# Mutations in a nanobody directed at a BolA-like protein

The target was a BolA-like protein from Pelagomonadales, possibly a single domain of it. The site lay mainly across β-strands, bordered by helix and loop residues, and combined several glutamates with a small nonpolar patch.

Target sequence: MLALTLRHTARTAARTGARRPHQLQLAAALSTPSEQMEVKLKAELGAVEVAVEDVSGGCGAMYKCYIESPRFAGLNTIKQHKLVQGVLKDEIADMHGFQLKTALPK

Starting nanobody (VHH): QVQLQESGGGLVQAGGSLRLSCAASGRTFSTKPMGWFRQAPGKEREFVAAISRSGSRTYDADSVKGRFAISRDNAKNTVYLQMNSLKPEDTAVYYCAASRSLFLETEPEDFAYWGQGTQVTVSS

This is the structural model for those sequences.
């Protein structure tokens, strides 16, 4: 099992991974899809709290997300959800379900 | 696997203060919500306080609200419980626990990893 932790630069390494030896590809399998989505939400929405969890037993079919972001200020729930769904558009397209809760930072 | 070690317990007079620490080891700690529970002799384990992954949200049991404060330092992989205005009824073994999920929880069955506990004794 590749028991490697998620690193913020894994996306960058993965984008350049076409130029990498296969051994580095195995080492670069450092993050789960959940962790990759968390990093993306932090980067795009400035999230101060974020949790994305596969609730389908690891199959990648169903995810639950909680996120706090200052970007939600002044937005109703529908608009807050649209921001998150916009950031994760490609990921959600591959899911059967996505449960989302948004909140303002405390 | 996650290993949790509580420290900072002891004997203190009523009205006093005590700070508990919970150090995590074995793997990355900062990815989980954390909680404190306590158990007095002959009683069931009782929720005390919980904290979210980043520390942005906390929840305190009504019996300790305003007196206890949970906090965390993710750089040190440590969770704290500041206990002020201690009462004899706060006497218990205090346990640190890590959540099974990534979400803030308060029920013991939602916590997957437990420390060995630290004794707090409050004398009158």
């Amino acid at each position: 099992m590749l028991a490697l932790t998620l690193r913020h630069t894994a996306r960058t390494a993965a984008r350049t991974g076409a130029r990498r030896p296969h051994q580095l590809q195995l080492a670069a399998a450092l993050s789960t899809p959940s962790e990759q989505m968390e990093v993306k939400l932090k980067a795009e929405l400035g999230a101060v709290e974020v949790a994305v969890e596969d609730v389908s037993g690891g199959c990648g079919a169903m995810y639950k997300c909680y996120i706090e972001s200052p970007r939600f200020a002044g937005l109703n729930t529908i608009k807050q959800h649209k921001l998150v769904q916009g950031v994760l558009k490609d990921e959600i397209a591959d899911m059967h379900g996505f449960q989302l809760k948004t909140a303002l930072p405390k | 696997q996650v290993q949790l070690q509580e420290s900072g317990g002891g004997l203190v007079q009523a009205g006093g203060s005590l700070r508990l620490s919970c150090a995590a080891s074995g793997r990355t700690f900062s990815t989980k919500p954390m909680g404190w529970f306590r158990q007095a002799p002959g009683k069931e384990r009782e929720f005390v306080a919980a904290i979210s992954r980043s520390g942005s949200r906390t929840y305190d049991a009504d019996s300790v609200k305003g007196r206890f404060a949970i906090s965390r330092d993710n750089a040190k992989n440590t969770v704290y419980l500041q206990m002020n205005s201690l009462k004899p009824e706060d006497t218990a073994v205090y346990y640190c626990a890590a959540s099974r999920s990534l979400f803030l929880e308060t029920e013991p069955e939602d916590f997957a990893y437990w420390g060995q506990g630290t004794q707090v004794t409050v004398s009158s």

All structures and outcomes came from computational prediction, and none was measured. Numbering is sequential along each chain rather than by an antibody scheme, and all mutations were in the binder.

Initially, the binder's CDR2 loop placed Ser52, Arg53, Ser54, Ser56 and Arg57 among target Glu38, Glu49 and Glu68. Its CDR3 loop set Leu102 and Phe103 on the strand surface around target Ala51. Each variant was compared with the baseline, the best design up to that point.

## Variant 1

Ser54Arg + Phe103Trp gave a large predicted loss. Ser54 had hydrogen-bonded to target Glu49 and the Val48 backbone, while Phe103 had rested on target Ala51, Glu53, Lys64 and Tyr66. Either larger side chain may have crowded the interface, but the variant could not be placed reliably, so its contacts were unknown.

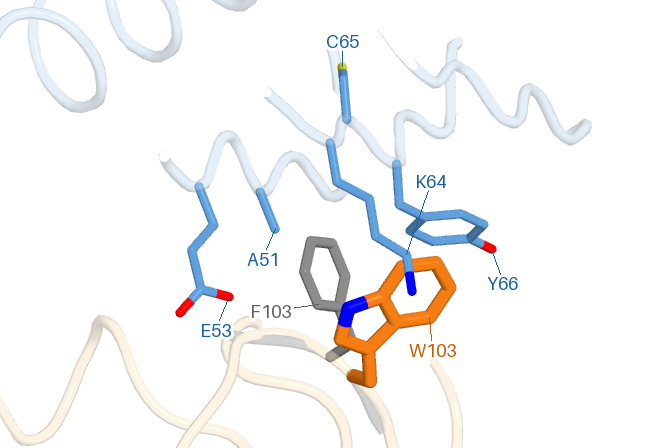
Phe103Trp is overlaid on the baseline pose, with the old side chain gray, the new one orange, and target Ala51, Glu53, Lys64 and Tyr66 blue. Dashes in these pictures mark polar contacts in a single prediction; the text counts only contacts that most of the models share.

## Variant 2

Arg57Trp + Arg100Lys produced a large predicted loss and no dependable binding arrangement. Arg57 had formed a salt bridge with target Glu68 and hydrogen bonds to target Tyr66 and the Leu104 backbone, a network that neutral tryptophan cannot reproduce. Arg100 had only grazed target Glu53, making position 57 the likelier cause.

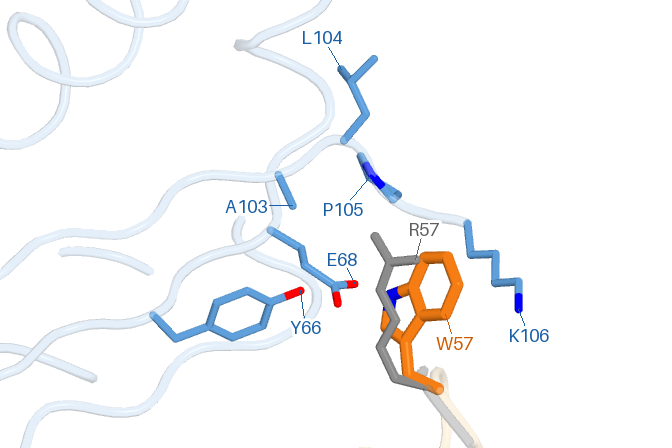
Arg57Trp is overlaid on the baseline pose near target Tyr66, Glu68, Leu104 and Lys106.

## Variant 3

Ser54Ala + Ser99Arg gave a predicted gain and became the baseline. Ala54 gave up the serine's hydroxyl bonds but lay against target Glu49 and kept its backbone hydrogen bond there. The pose shifted: binder Ser56 gained a backbone hydrogen bond and close contact with target Glu49, and binder Ser101 gained a hydrogen bond to target Glu53.

Position 99 had no stable target contact before or after. Removing the hydroxyl may have let CDR2 settle more favorably, or the added positive charge may have suited the acidic site; the two effects were not separated.

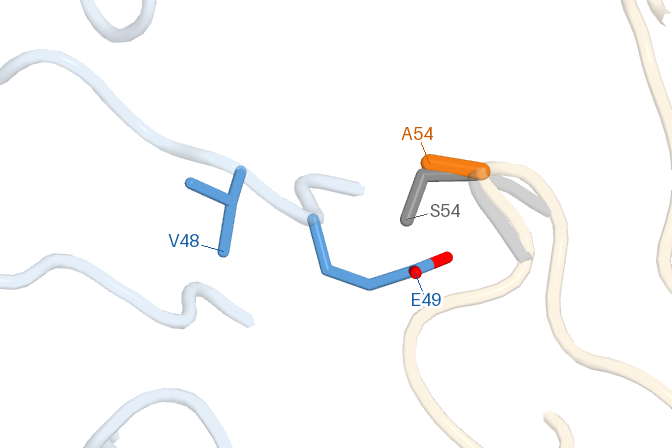
Ser54Ala is shown beside target Val48 and Glu49, with the old binder laid onto the new pose.

## Variant 4

With Ala54Ser + Phe103Trp, the predicted loss was large, and the binder's placement became uncertain. The pair restored the hydroxyl near target Glu49 and enlarged the ring beside target Tyr66. Sharing tryptophan with variant 1 suggested that its indole fitted poorly, although both variants also changed position 54.

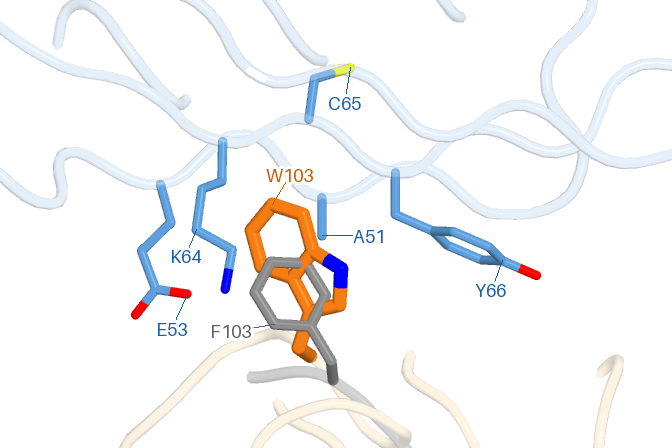
Phe103Trp is shown with target Ala51, Glu53, Lys64 and Tyr66.

## Variant 5

Arg53Lys + Arg57Trp led to a large predicted loss, without a reliable complex. Arg53 had made a salt bridge with target Glu38 and a hydrogen bond to the target Val50 backbone. Lysine keeps the charge but lacks arginine's flat array of hydrogen-bond donors. Its effect was unclear, because Arg57's salt bridge to target Glu68 was removed too.

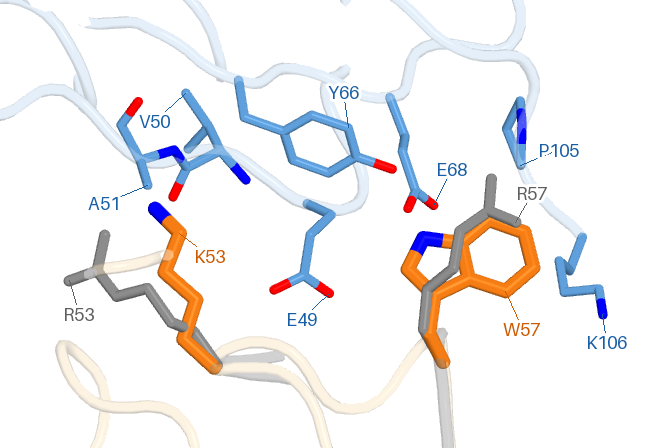
Arg53Lys + Arg57Trp is overlaid on the baseline pose near target Glu49, Val50, Tyr66 and Glu68.

## Variant 6

Phe103Lys + Tyr113Phe brought a large predicted loss and left the pose unresolved. Tyr113 had made no lasting target contact, which pointed to position 103. Even with target Glu53 nearby, a flexible lysine probably could not replace the ring lying on target Ala51 and Tyr66, and target Lys64 may have repelled it.

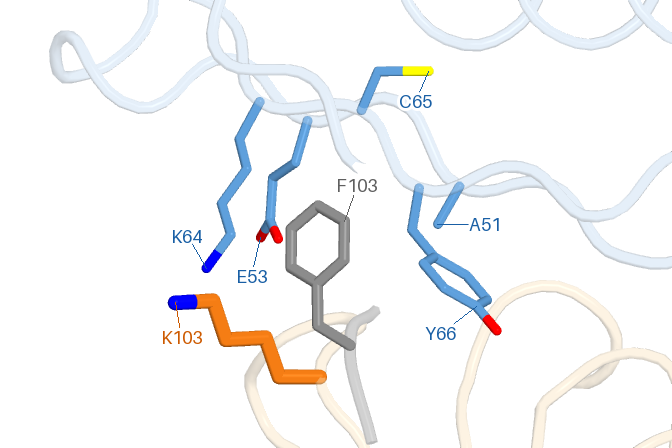
Phe103Lys is overlaid on the baseline pose near target Ala51, Glu53, Lys64 and Tyr66.

## Variant 7

For Thr28Tyr + Ser56Asn, the outcome was a large predicted loss, with no trustworthy placement. Thr28 in CDR1 had not consistently touched the target, whereas Ser56 had hydrogen-bonded to target Glu49 and Glu68. Asparagine is also polar, but its longer side chain may have missed the geometry that suited a compact hydroxyl.

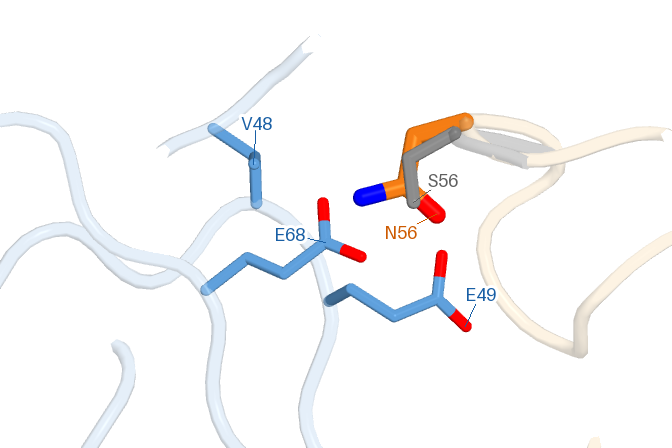
Ser56Asn is overlaid on the baseline pose near target Val48, Glu49 and Glu68.

## Variant 8

Asp110Glu + Phe111Tyr yielded a predicted gain, and both mutations joined the baseline. Neither CDR3 position had a persistent target contact before or after. The pose shifted, and binder Arg57 stopped lying against target Glu68 while keeping their salt bridge. These contacts did not explain the gain; the longer acid or added hydroxyl may have acted through loop shape.

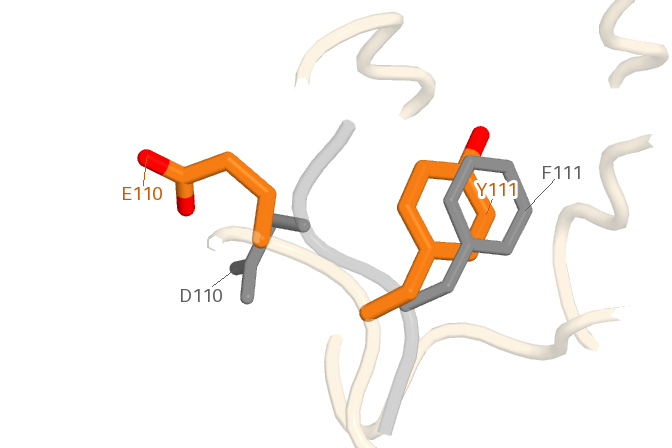
Asp110Glu + Phe111Tyr is shown, with no target residue close enough to draw.

## Variant 9

Arg53Leu + Leu102Phe resulted in a large predicted loss and an undetermined interface. Leucine at 53 could not pair with target Glu38. Leu102 had rested on target Ala51 and Glu53, with a backbone hydrogen bond to the latter, and a rigid ring may have disturbed that close approach.

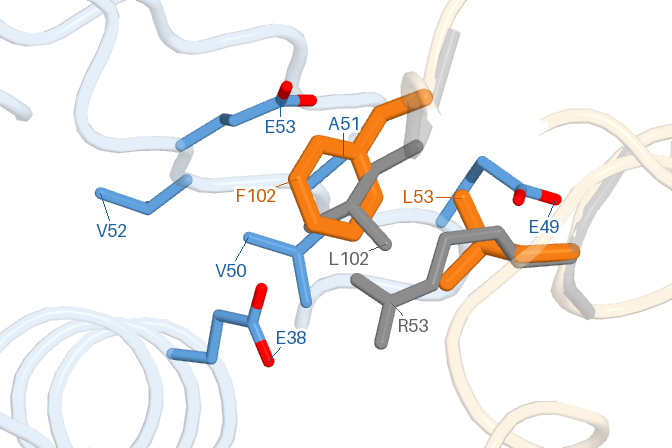
Arg53Leu + Leu102Phe is overlaid on the baseline pose near target Glu38, Val50, Ala51 and Glu53.

## Variant 10

Arg53Tyr + Leu102Phe showed a large predicted loss, again without a settled pose. Tyrosine can donate a hydrogen bond but offers target Glu38 no countercharge. Because variants 9 and 10 shared Phe102, they could not distinguish the missing arginine from the added ring.

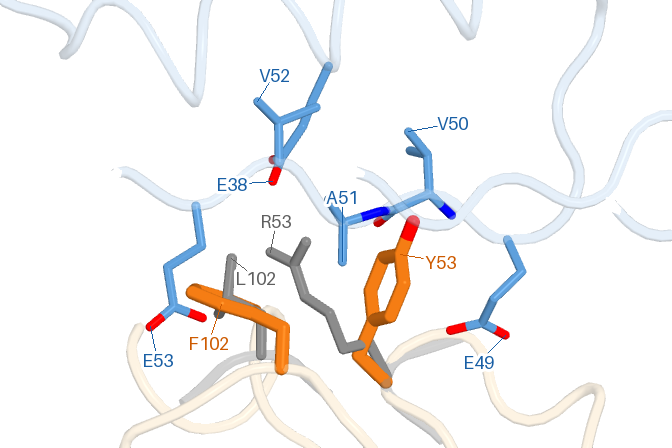
Arg53Tyr + Leu102Phe is overlaid on the baseline pose near target Glu38, Val50, Ala51 and Glu53.

## Variant 11

After Gly55Pro + Ser101Val, a large loss was predicted and the binding mode was unclear. Gly55 had only brushed target Glu49, but proline restricts the backbone and may have distorted CDR2. Valine removed the hydroxyl through which Ser101 had bonded to target Glu53. Either could have been responsible.

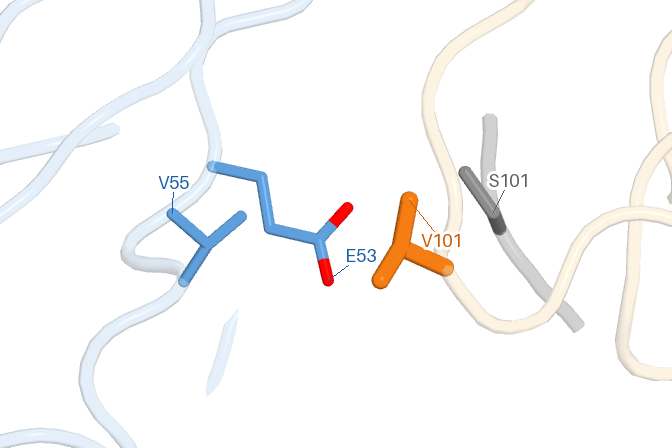
Ser101Val is shown beside target Glu53 and Val55.

## Variant 12

Ala54Arg + Phe103Ala gave a large predicted loss, with no credible docked arrangement. Alanine at 103 removed the ring that had covered target Ala51 and Tyr66, probably leaving a gap. Ala54 had bonded to target Glu49 through the backbone, where arginine's bulk may have outweighed its complementary charge.

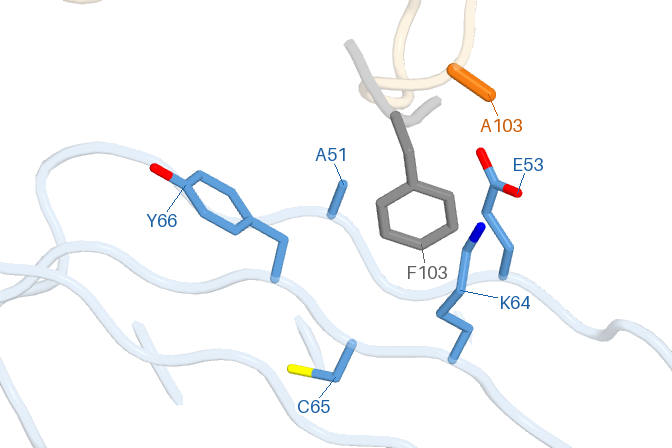
Phe103Ala is shown with target Ala51, Glu53, Lys64 and Tyr66.

## Variant 13

Ser56Lys + Leu102Lys left predicted binding essentially unchanged and was not carried forward. Lys56 lost the serine's side-chain hydrogen bonds, but lay along target Val48 and Glu49 and kept the backbone bond to Glu49.

Lys102 still rested on target Ala51 and Glu53, presumably through its hydrocarbon stem. It lost the backbone bond to target Glu53 but added a salt bridge with target Glu38 and a hydrogen bond to the target Val52 backbone. The new interactions may have offset those lost.

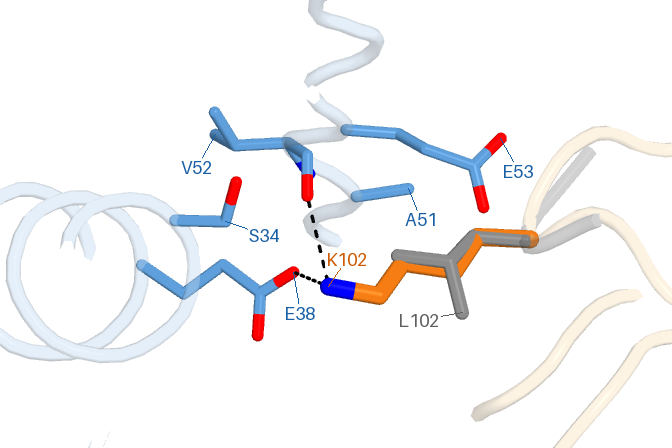
Leu102Lys is shown with target Glu38, Ala51, Val52 and Glu53.

## Variant 14

Arg57Leu + Leu102Met incurred a large predicted loss and could not be positioned with confidence. Leucine could replace none of Arg57's polar bonds to target Tyr66, Glu68 and Leu104. Relieving the like-charge approach to target Lys106 apparently did not compensate. Methionine at 102 was the milder change, though its contribution was not isolated.

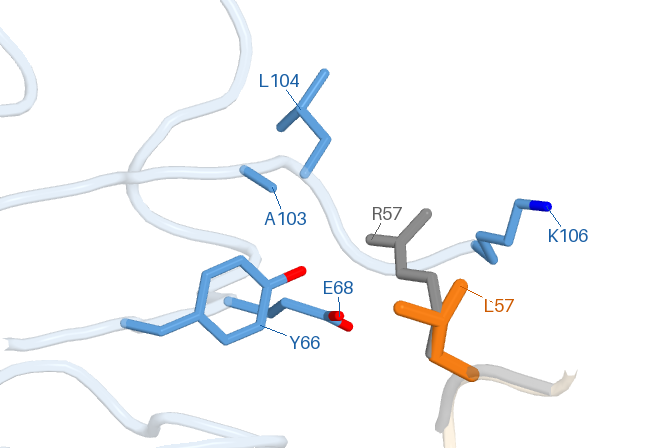
Arg57Leu is overlaid on the baseline pose near target Tyr66, Glu68, Leu104 and Lys106.

## Variant 15

With Ser30Gly + Arg53Ser came a large predicted loss and an ill-defined complex. In the baseline, Ser30 hydrogen-bonded to target Glu35 and Arg53 paired with target Glu38. Glycine has no hydroxyl, and serine is short and neutral, so the pair probably released the binder's hold on the target helix.

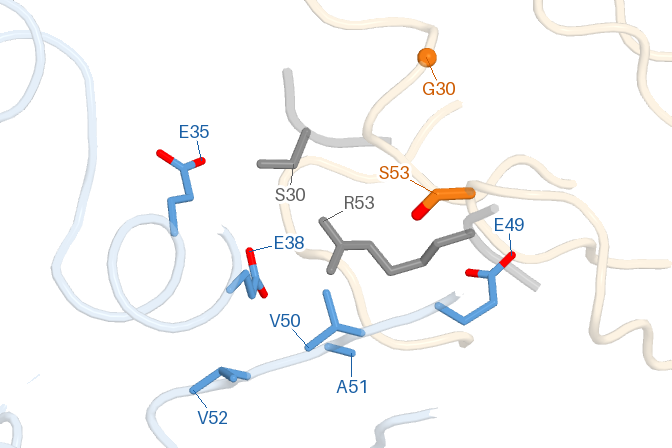
Ser30Gly + Arg53Ser is shown with target Glu35, Glu38, Glu49 and Val50.

## Variant 16

Arg53His + Phe103His produced a large predicted loss, leaving the new contacts unknown. Histidine is shorter than arginine and mostly neutral, so it was probably a poor partner for target Glu38. At 103 it preserved a ring, but a smaller, more polar one that may have suited target Ala51 and Tyr66 less well.

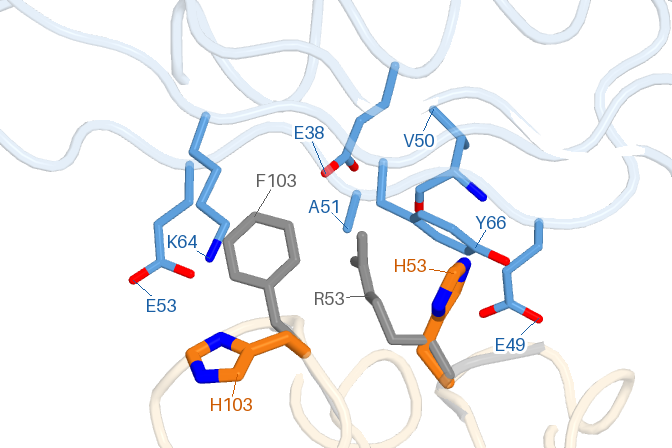
Arg53His + Phe103His is overlaid on the baseline pose near target Glu38, Ala51, Lys64 and Tyr66.

## Variant 17

For Ser56Ile + Ser101Lys, the predicted loss was large and no clear pose emerged. The pair removed hydroxyls bonded to target Glu49 and Glu68 on one side and target Glu53 on the other. Position 56 had accommodated lysine in variant 13, so size alone was an unlikely explanation there. Isoleucine's branching or the change at 101 may have mattered more.

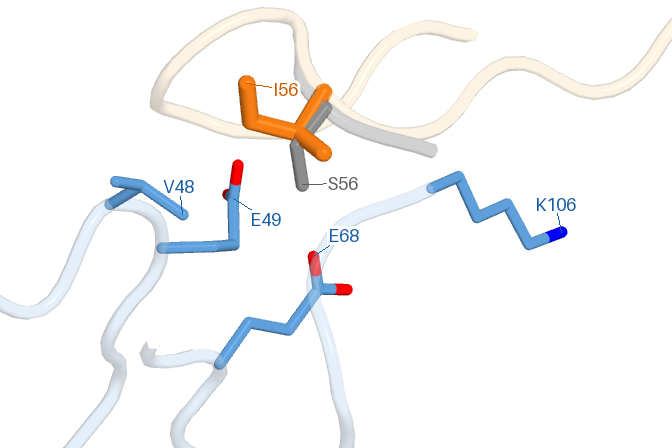
Ser56Ile is shown with target Val48, Glu49, Glu68 and Lys106.

## Variant 18

Leu102Met + Phe103Gly led to a large predicted loss and an uncertain orientation. Both original side chains had covered target Ala51 and Glu53. Methionine remained nonpolar, but glycine removed the ring reaching target Lys64 and Tyr66 and probably loosened CDR3, making it the stronger suspect.

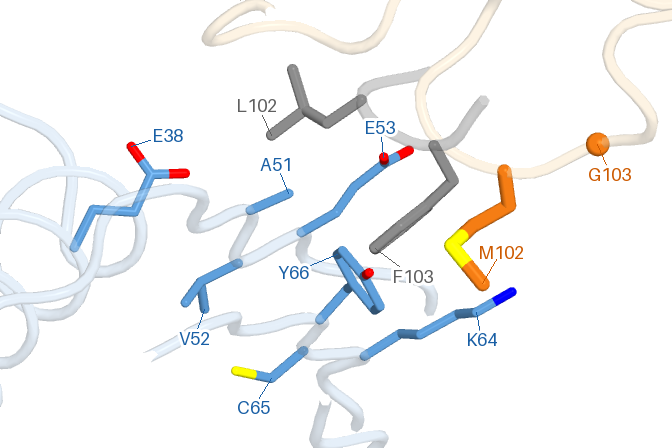
Leu102Met + Phe103Gly is overlaid on the baseline pose near target Ala51, Glu53, Lys64 and Tyr66.

## Variant 19

Ala54Ser + Tyr111Phe gave a large predicted loss. Ser54 regained its hydrogen bonds to target Glu49 and the Val48 backbone, and binder Arg57 again lay against target Glu68. However, binder Ser56 lost its backbone bond and close contact with target Glu49, and binder Ser101 lost its bond to target Glu53.

This reversed the contact changes of variant 3, suggesting that Ser54 bonded locally at the expense of the wider interface. Position 111 still had no stable target contact, but an indirect contribution could not be excluded.

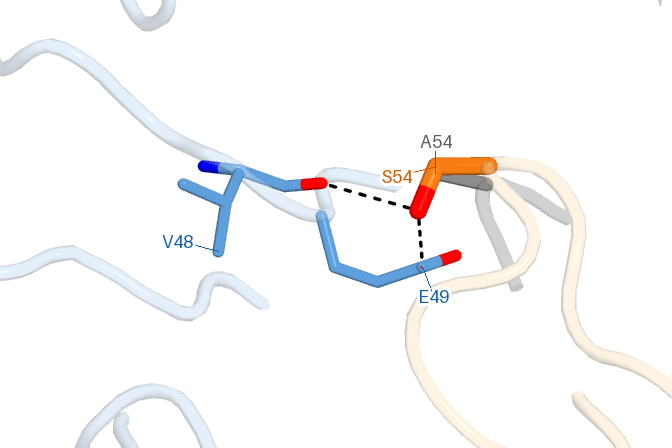
Ala54Ser is shown beside target Val48 and Glu49.

## Final design

The best design was variant 8, carrying Ser54Ala + Ser99Arg + Asp110Glu + Phe111Tyr. It showed a large predicted gain over the start, and its interface was modelled with moderate confidence.

Final sequence: QVQLQESGGGLVQAGGSLRLSCAASGRTFSTKPMGWFRQAPGKEREFVAAISRAGSRTYDADSVKGRFAISRDNAKNTVYLQMNSLKPEDTAVYYCAARRSLFLETEPEEYAYWGQGTQVTVSS

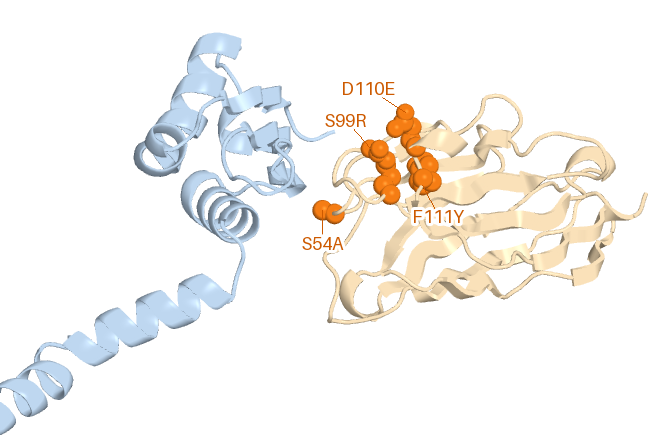
The final complex is shown with the target pale blue, the binder pale orange, and side chains that differ from the start as orange spheres.

## What this target wants from a binder

The predictions favored positive charges and hydrogen-bond donors facing the target's glutamates. Binder Arg53 paired with target Glu38, and binder Arg57 with target Glu68. Binder serines supplied compact donors: Ser30 to target Glu35, Ser52 and Ser56 to target Glu49, and Ser101 to target Glu53. At binder position 54, designs with alanine fared best despite serine's extra bonds.

On the strand surface, the predictions favored phenylalanine at binder position 103 and leucine at 102, although Lys102 was tolerated together with Lys56. Binder Arg99, Glu110 and Tyr111 accompanied predicted gains without lasting target contacts.

The predictions argued against replacing binder Arg53, Arg57 or Phe103, even with similar residues. Variants with serine or arginine at 54, proline at 55, asparagine or isoleucine at 56, valine or lysine at 101, or phenylalanine or methionine at 102 were also disfavored. Because mutations came in pairs, each of these single-position preferences remained an inference.